Sequence changes in a nanobody facing a CRISPR-associated protein

The target was a CRISPR-associated protein from Candidatus Lokiarchaeota archaeon; the sequence used may be one domain of it. CRISPR systems defend prokaryotes against invading genetic elements. The binder was a nanobody of 118 residues, numbered here sequentially along the chain.

Target sequence: MKIEITFTEPLLGTLSGNKEIAEDFIISKHPEGQSEEESEMHPDEELEGSSTIFARDGDKLMLWDYQFKGFFKEACEQMIYSGTMTQEELKKYRLTPYLYKKTIDKQIFVNPRKIYLELPEGAKPEFIERPLRGQTMKGERICLARSESVPARTKLRIEVSCLNKNLEKFIVQWLAYGALLGMGQWRTSGCGRFSYRIKK

Starting nanobody sequence: QVQLQESGGGLVQAGGSLRLSCAASAARFRLEMMGWYRQAPGKERAAAAAASSSGSTYAADSVKGRFTISRDNAKNTVYLQMNSLKPEDTAVYYCAALRGGEESTTYWGQGTQVTVSS

Co-folded model of the target and the binder:
């Protein structure tokens, strides 16, 4: 299925802004099936690694295909955690708590691997700063986190293929999750919401 | 056109509770997601909680354990039970609903004020 995404609010980058950390993270994501780590870039890391950016191909901003798979895994986890699907249904689609990441990795393919961000004419990425609250051994701490952002109306295009076509209904459900709740590391802060259109 | 009718906002003391309701009228199609957003003064609008038509739920970390979202699909209505309210929860709360399928459309309510006094 071909999908066009138009962000209705700014999208924030999710890769570490520290080059050393970002390179290590990308290298660790190259092994097959290890997409859990893209969801593990946490805002409560100390300010040394608190900046987040987009991937680049030369001067072009992009997302990697595995970042979209990471989004699908998160949406699927929320579907599972809700408890609305029976254990029999989860087993039928191999979306049980122990299997869903593997099922997504092996059955669902996002193309292209480099997903270019199509910014509105004349727009450029900007950094935004947000206070974060974290708990430490000495009490609550407030830190500044910085994220590279692209504005609303930024677009991207992907093609999603399912080896098991019965999984396509879940892709639509997971897109609906992101359309309301957003995509990216700062999703809980109200960023990265989008509209989508499915072709075919 | 889908119209979202919000109710249940108001003034409450810290530690108190409120229950917000949002009913979608004139919907002749499935609303894939319904939820609540809030916007505090000087801040961006942020998701508080959402529920899918299949029953999947989401809550922001800042409200987990205190806010409970529920949904009645037959009535196209979403509820937000807000317990242990804090002054930081003071915001305009917006209902949102999403028509999914092949092309998404998001509908927004007018907002309801929630004020939590200390």

The site on the target joined three surfaces. One helix contributed Gln78, Met79 and Ser82, and a second contributed Gln173, Ala176, Tyr177, Ala179, Leu180 and Leu181, a largely hydrophobic face. Beside them ran a strand from Phe194 to Ile198, with basic residues Arg193, Arg197 and Lys200 in or near it. In the starting design, the binder's CDR1 and CDR2 lay mainly on the helices, while CDR3 reached both the second helix and the strand. Structures and outcomes alike were computed: each verdict came from a structure prediction model's interface score, and nothing was measured in the laboratory. Each step altered the incumbent, the best design up to that point, which at first was the starting design.

Step 1. The changes were S52D and Y58W in CDR2, and L98E and S104T in CDR3. Ser52 had no steady target contact. Tyr58 packed on Leu181, and Leu98 on Ala176 and Ala179. Ser104 packed on Tyr196 and hydrogen-bonded to its backbone through both its own backbone and its side chain. The combination was far inferior by the score, and the incumbent stayed. The model no longer placed the binder confidently, so no new contacts could be read. Glu98 probably contributed, since it set a charge against a hydrophobic patch.

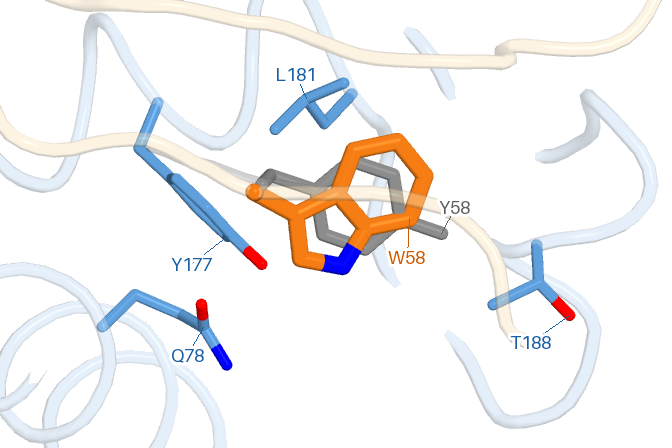
Y58W, with the variant laid onto the earlier design's pose, near target residues Gln78, Tyr177, Leu181 and Thr188; the old side chain is gray, the new one orange and the target blue. Each close-up shows one of several predicted models, with close polar atoms joined by dashes; the text counts only contacts that most of the models share.

Step 2. S54A, S56L and Y58W altered CDR2, and G101A altered CDR3. Ser54 bonded to Thr84 through its backbone and also hydrogen-bonded to Gln173. Ser56 made only slight contact with the first helix and its surroundings, Tyr58 packed on Leu181, and the backbone of Gly101 bonded to Tyr196. This set was computed to be strongly unfavorable, leaving the incumbent in place. The predicted placement was again too uncertain to yield contacts, and the result could not be divided among the four changes.

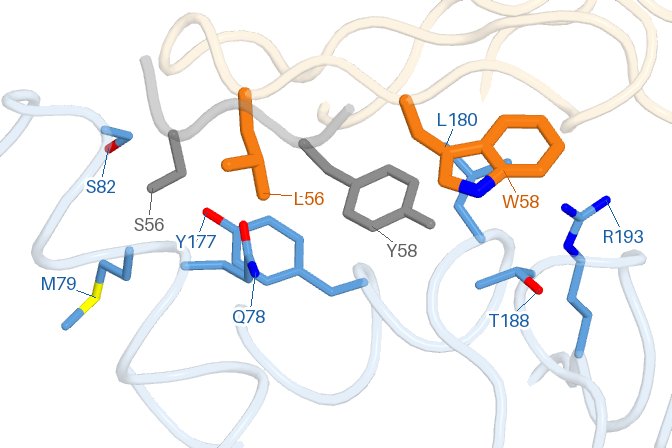
S56L and Y58W near target residues Gln78, Met79, Ser82, Tyr177 and Leu181.

Step 3. The changes were A50S and S52M in CDR2, with E102M and S104L in CDR3. Ala50 packed on Leu181, and Ser52 still touched nothing steadily. Glu102 paired backbone to backbone with Ile198, while Ser104 held Tyr196 as described above. By the score the variant was far inferior, and the incumbent was kept. No reliable interface was predicted. One possible factor is that leucine lacks the hydroxyl with which Ser104 had bonded to the strand.

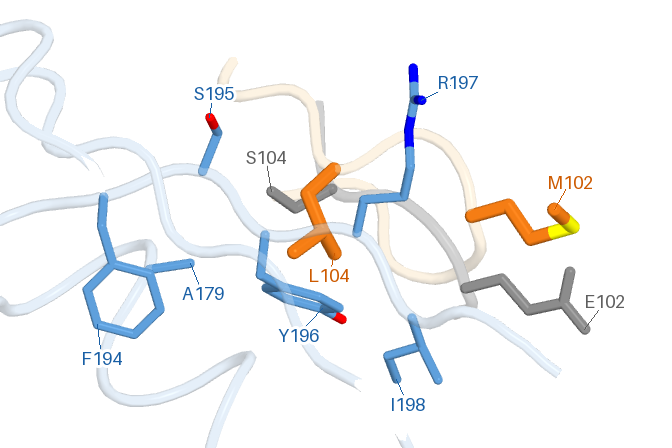
S104L and E102M, laid onto the earlier design's pose, near target residues Ser195, Tyr196, Arg197 and Ile198.

Step 4. M33A in CDR1 was paired with S52F in CDR2. Met33 packed on Tyr177 and Leu180; Ser52 had no steady contact. The pair was computed to be favorable and became the incumbent. Ala33 kept its packing on Leu180 only, whereas Phe52 packed on Tyr177, Leu180 and Leu181. The backbone of Thr57 also gained a hydrogen bond to Gln78. The likely benefit was an aromatic side chain on a hydrophobic helix face, although the separate effect of M33A remained unknown.

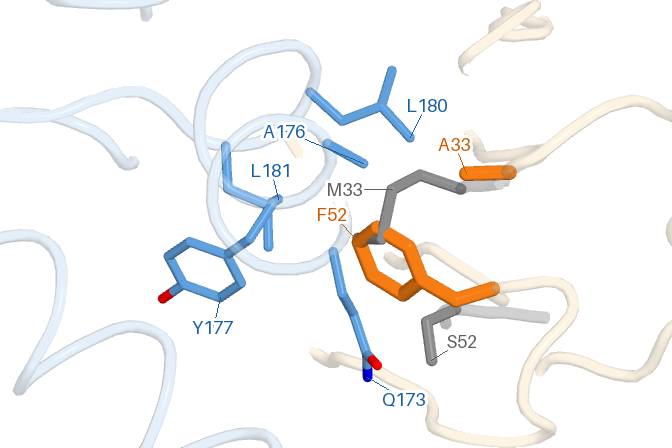
S52F and M33A near target residues Ala176, Tyr177, Leu180 and Leu181.

Step 5. E102M and T106W both fell in CDR3. Glu102 paired through its backbone with Ile198, and Thr106 only grazed Ala179. The outcome was far inferior by the score, so the incumbent did not change. Met102 kept the backbone pairing and packed on Ile198, and Trp106 packed on Ala179 and Leu180. Ala50 gained packing on Leu180, and Ser104 on Ser195. However, Ala46 lost Ser189 and Trp108 lost Arg193. Removing a negative charge near a basic stretch of the target may have contributed; the added packing did not compensate.

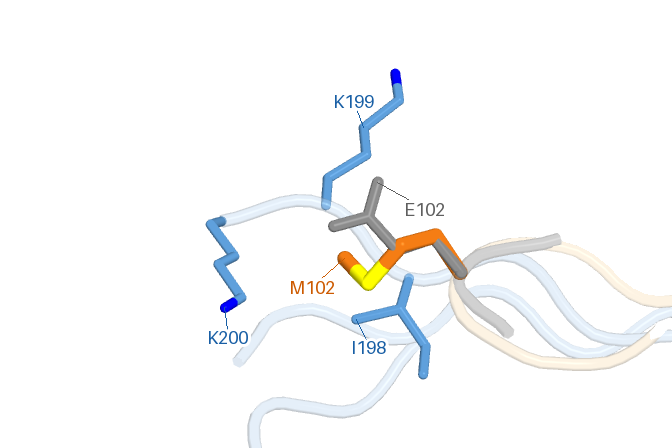
E102M near target residues Ile198, Lys199 and Lys200.

Step 6. The changes were S54E in CDR2 and G100F, S104T and T106N in CDR3. Ser54 lay lightly against Thr84 and Gln173, Gly100 against Tyr196, and Thr106 against Ala179. Ser104 carried its hydrogen bonds and packing at Tyr196. Together they were computed to be strongly unfavorable, and the incumbent was retained. The binder's position could not be predicted with confidence. Threonine preserves a hydroxyl at position 104, so loss of that group cannot be the explanation, and the cause stayed open.

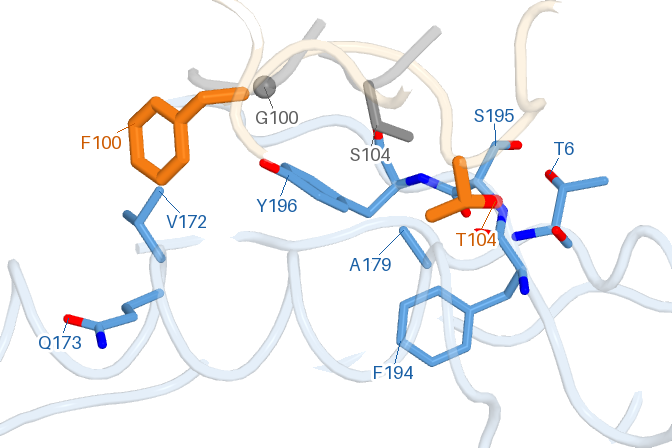
S104T and G100F, laid onto the earlier design's pose, near target residues Ala179, Ser195 and Tyr196.

Step 7. S56A in CDR2 was combined with G100R in CDR3. Ser56 made slight contact with Gln78, Ser82 and Thr84, and Gly100 with Tyr196. The variant was inferior by the score, plainly though not drastically, and the incumbent remained. Ala56 still made only light contacts, now with Met79, Ser82, Thr84 and Gln173. Arg100 had no steady contact, and the Thr57 bond to Gln78 disappeared. A further positive charge near the target's arginines may have been unhelpful.

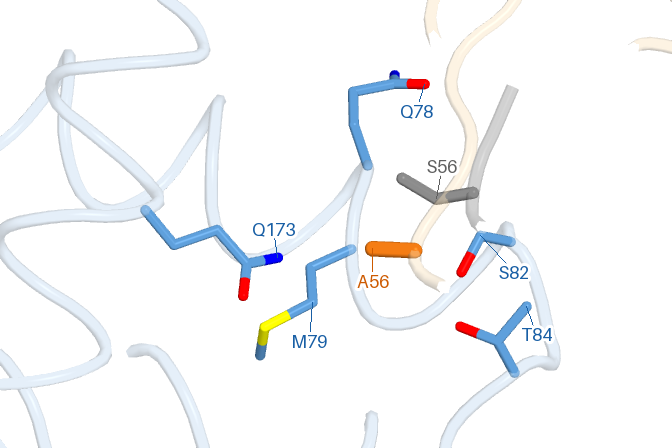
S56A near target residues Gln78, Met79, Ser82, Thr84 and Gln173.

Step 8. G101S and E103Y were made in CDR3. The backbone of Gly101 hydrogen-bonded to Tyr196, while Glu103 packed on Arg197 and formed a salt bridge with it. The pair was computed to be strongly unfavorable, and the incumbent was unchanged. With no dependable placement, the contacts did not show which change mattered or why.

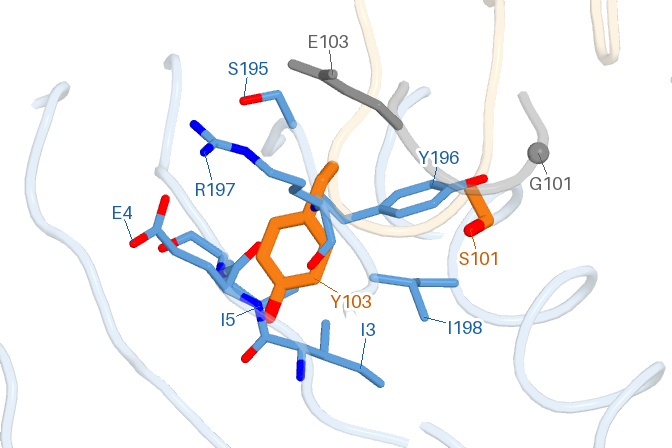
E103Y and G101S, laid onto the earlier design's pose, near target residues Tyr196, Arg197 and Ile198.

Step 9. S56L in CDR2 was joined by E103M in CDR3. Ser56 lightly touched Gln78, Ser82 and Thr84; Glu103 had its packing and salt bridge at Arg197. This variant was superior by the score and replaced the incumbent. Leu56 packed on Gln78, Met79 and Ser82. Met103 kept the packing on Arg197 but gave up the salt bridge, and the Thr57 bond to Gln78 was lost. Hydrophobic contact with Met79 probably helped, though the two changes were not tested apart.

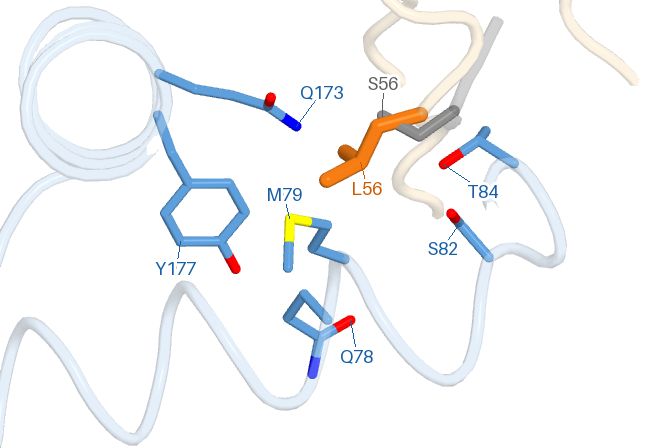
S56L near target residues Gln78, Met79, Ser82 and Tyr177.

Step 10. T57I altered CDR2, and E102D, M103E and T105Y altered CDR3. Thr57 brushed Ser82, Glu102 paired through its backbone with Ile198, Met103 packed on Arg197, and Thr105 had no steady contact. The set was computed to be favorable and was carried forward as the incumbent. Asp102 kept the backbone pairing and added a salt bridge with Lys200. Glu103 packed on Arg197, while Ile57 and Tyr105 contacted the target no more than their predecessors had. The Ser54 bond to Gln173 was lost. The new pairing of opposite charges is the likeliest gain, but it was not isolated.

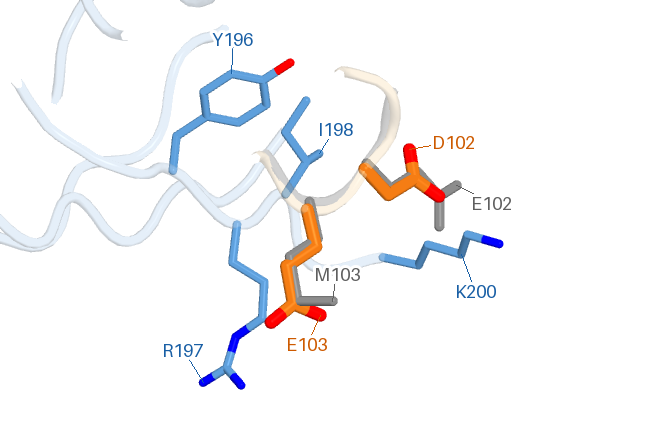
E102D and M103E near target residues Tyr196, Arg197, Ile198 and Lys200.

Step 11. L56S and Y58W were made in CDR2, with L98N and G101Y in CDR3. Leu56 packed on Gln78, Met79, Ser82 and Tyr177; Tyr58 on Leu181 and Thr188; and Leu98 on Ala176, Ala179 and Leu180. Gly101 bonded to Tyr196 through its backbone. The result was far inferior by the score, and the incumbent stood. Confidence in the placement was lost. Polar side chains replacing two leucines on hydrophobic surfaces may be part of the reason.

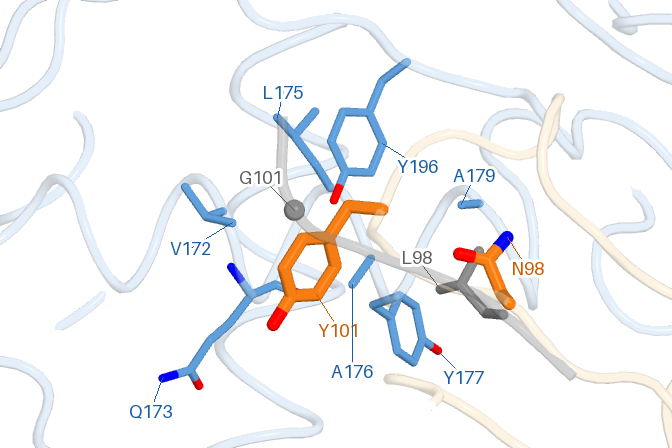
G101Y and L98N, laid onto the earlier design's pose, near target residues Ala176, Ala179 and Tyr196.

Step 12. L56P in CDR2 was combined with E103G in CDR3. Leu56 packed across Gln78, Met79, Ser82 and Tyr177, and Glu103 packed on Arg197. The pair was computed to be unfavorable, by a plain margin, and the incumbent was kept. Pro56 packed only on Gln173, and Gly103 made just slight contact with Tyr196 and Arg197. Tyr58 gained Gln78, but Ala46 lost Ser189 and Phe52 lost Leu181. Reduced side-chain contact at both positions probably outweighed that gain.

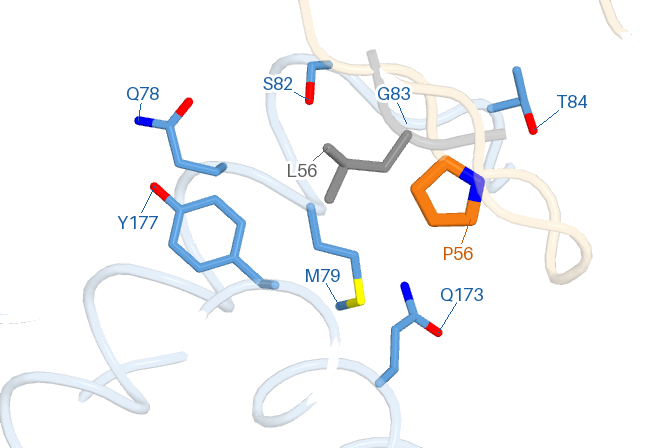
L56P near target residues Gln78, Met79, Ser82, Gln173 and Tyr177.

Step 13. A33F in CDR1 accompanied L56S in CDR2. Ala33 packed on Leu180, and Leu56 on Gln78, Met79, Ser82 and Tyr177. By the score the variant was far inferior; the incumbent was not replaced. Phe33 still packed on Leu180, but Ser56 only skimmed Ser82 and Thr84. Tyr37, Arg45 and Ala50 gained contacts with Ala179, Arg193 and Leu180 respectively, while Glu32 lost Ala176 and Phe52 lost Leu181. A small polar residue in place of Leu56 likely sacrificed hydrophobic packing; the share due to Phe33 was unclear.

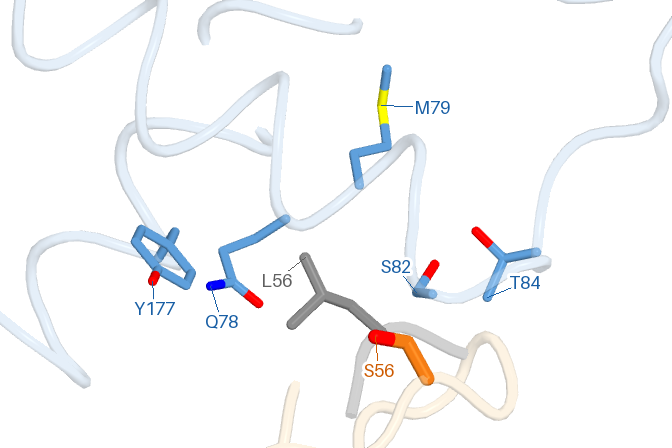
L56S near target residues Gln78, Met79, Ser82 and Tyr177.

Step 14. The changes were E32D in CDR1, S54L and L56I in CDR2, and G100L in CDR3. Glu32 packed on Ala176, Ser54 lightly met Thr84 and Gln173, Leu56 covered Gln78, Met79, Ser82 and Tyr177, and Gly100 grazed Tyr196. Together they were computed to be strongly unfavorable, so the incumbent was preserved. No trustworthy arrangement was predicted. Asp32 kept the charge and Ile56 the hydrophobic character, so neither property alone explains the result.

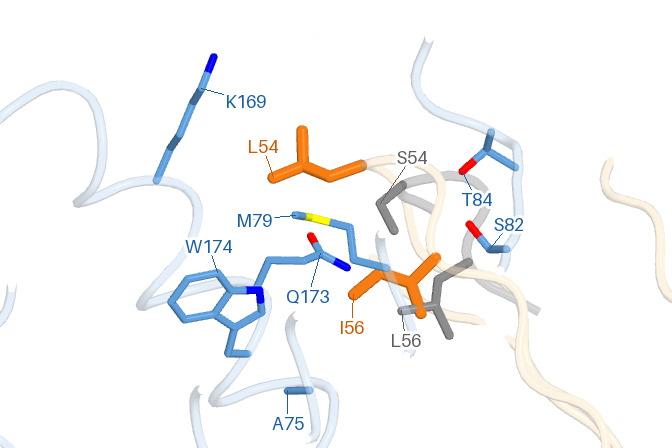
L56I and S54L near target residues Met79, Ser82, Thr84 and Gln173.

Step 15. R30T in CDR1 was tested with S53K in CDR2. Neither Arg30 nor Ser53 had a steady target contact. The variant was neither superior nor inferior by the score, with any difference negligible, and the incumbent was retained. Thr30 and Lys53 also lacked steady contacts, which fits the neutral outcome.

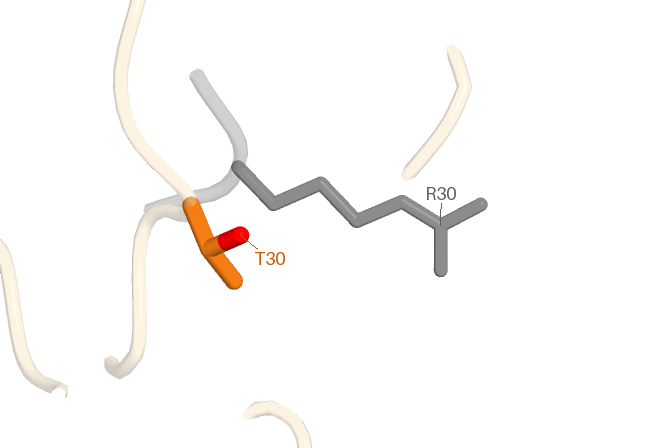
R30T, with no target residue close enough to be drawn.

The best design overall was the one adopted at step 10. It was far superior to the starting design by the score, with a moderately confident predicted interface.

Final nanobody sequence: QVQLQESGGGLVQAGGSLRLSCAASAARFRLEAMGWYRQAPGKERAAAAAAFSSGLIYAADSVKGRFTISRDNAKNTVYLQMNSLKPEDTAVYYCAALRGGDESYTYWGQGTQVTVSS

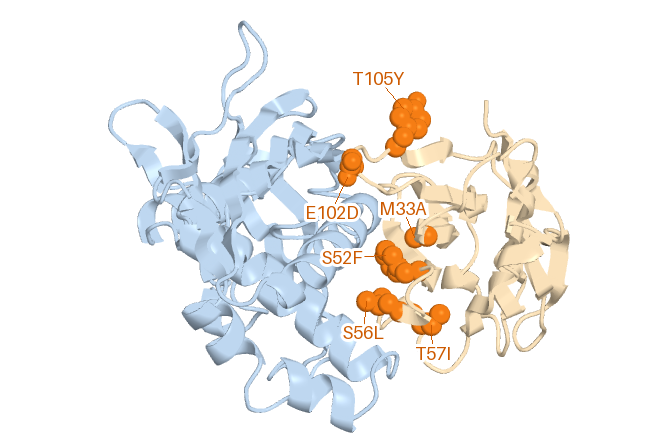
The whole final complex, with the target pale blue, the binder pale orange and the side chains that differ from the start shown as orange spheres.

For this target, the predictions favored a hydrophobic CDR2 against the two helices. Phe52 covered Tyr177, Leu180 and Leu181, and Leu56 covered Gln78, Met79, Ser82 and Tyr177. Serine, proline and isoleucine at position 56 all lost to leucine, though always alongside other changes. Tyr58 and Leu98 were best left alone: tryptophan at 58 and polar or charged residues at 98 appeared only in strongly unfavorable sets. Ala33 was compatible with Phe52, but its own value was not isolated.

Along the strand, CDR3 needed to keep its backbone pairing and an acidic side chain at position 102. Asp102, with its predicted salt bridge to Lys200, belonged to a favorable set, whereas both sets with Met102 failed. Gly101 and Ser104 were also best conserved, since every set that replaced either one was strongly unfavorable. Position 103 was less settled: glutamate and methionine both appeared in favorable sets and packed on Arg197, while tyrosine and glycine did not succeed. Bulky replacements at Gly100 were best avoided, with the caution that none was tested alone. Positions 30 and 53, away from the target, offered little to gain from the substitutions tried.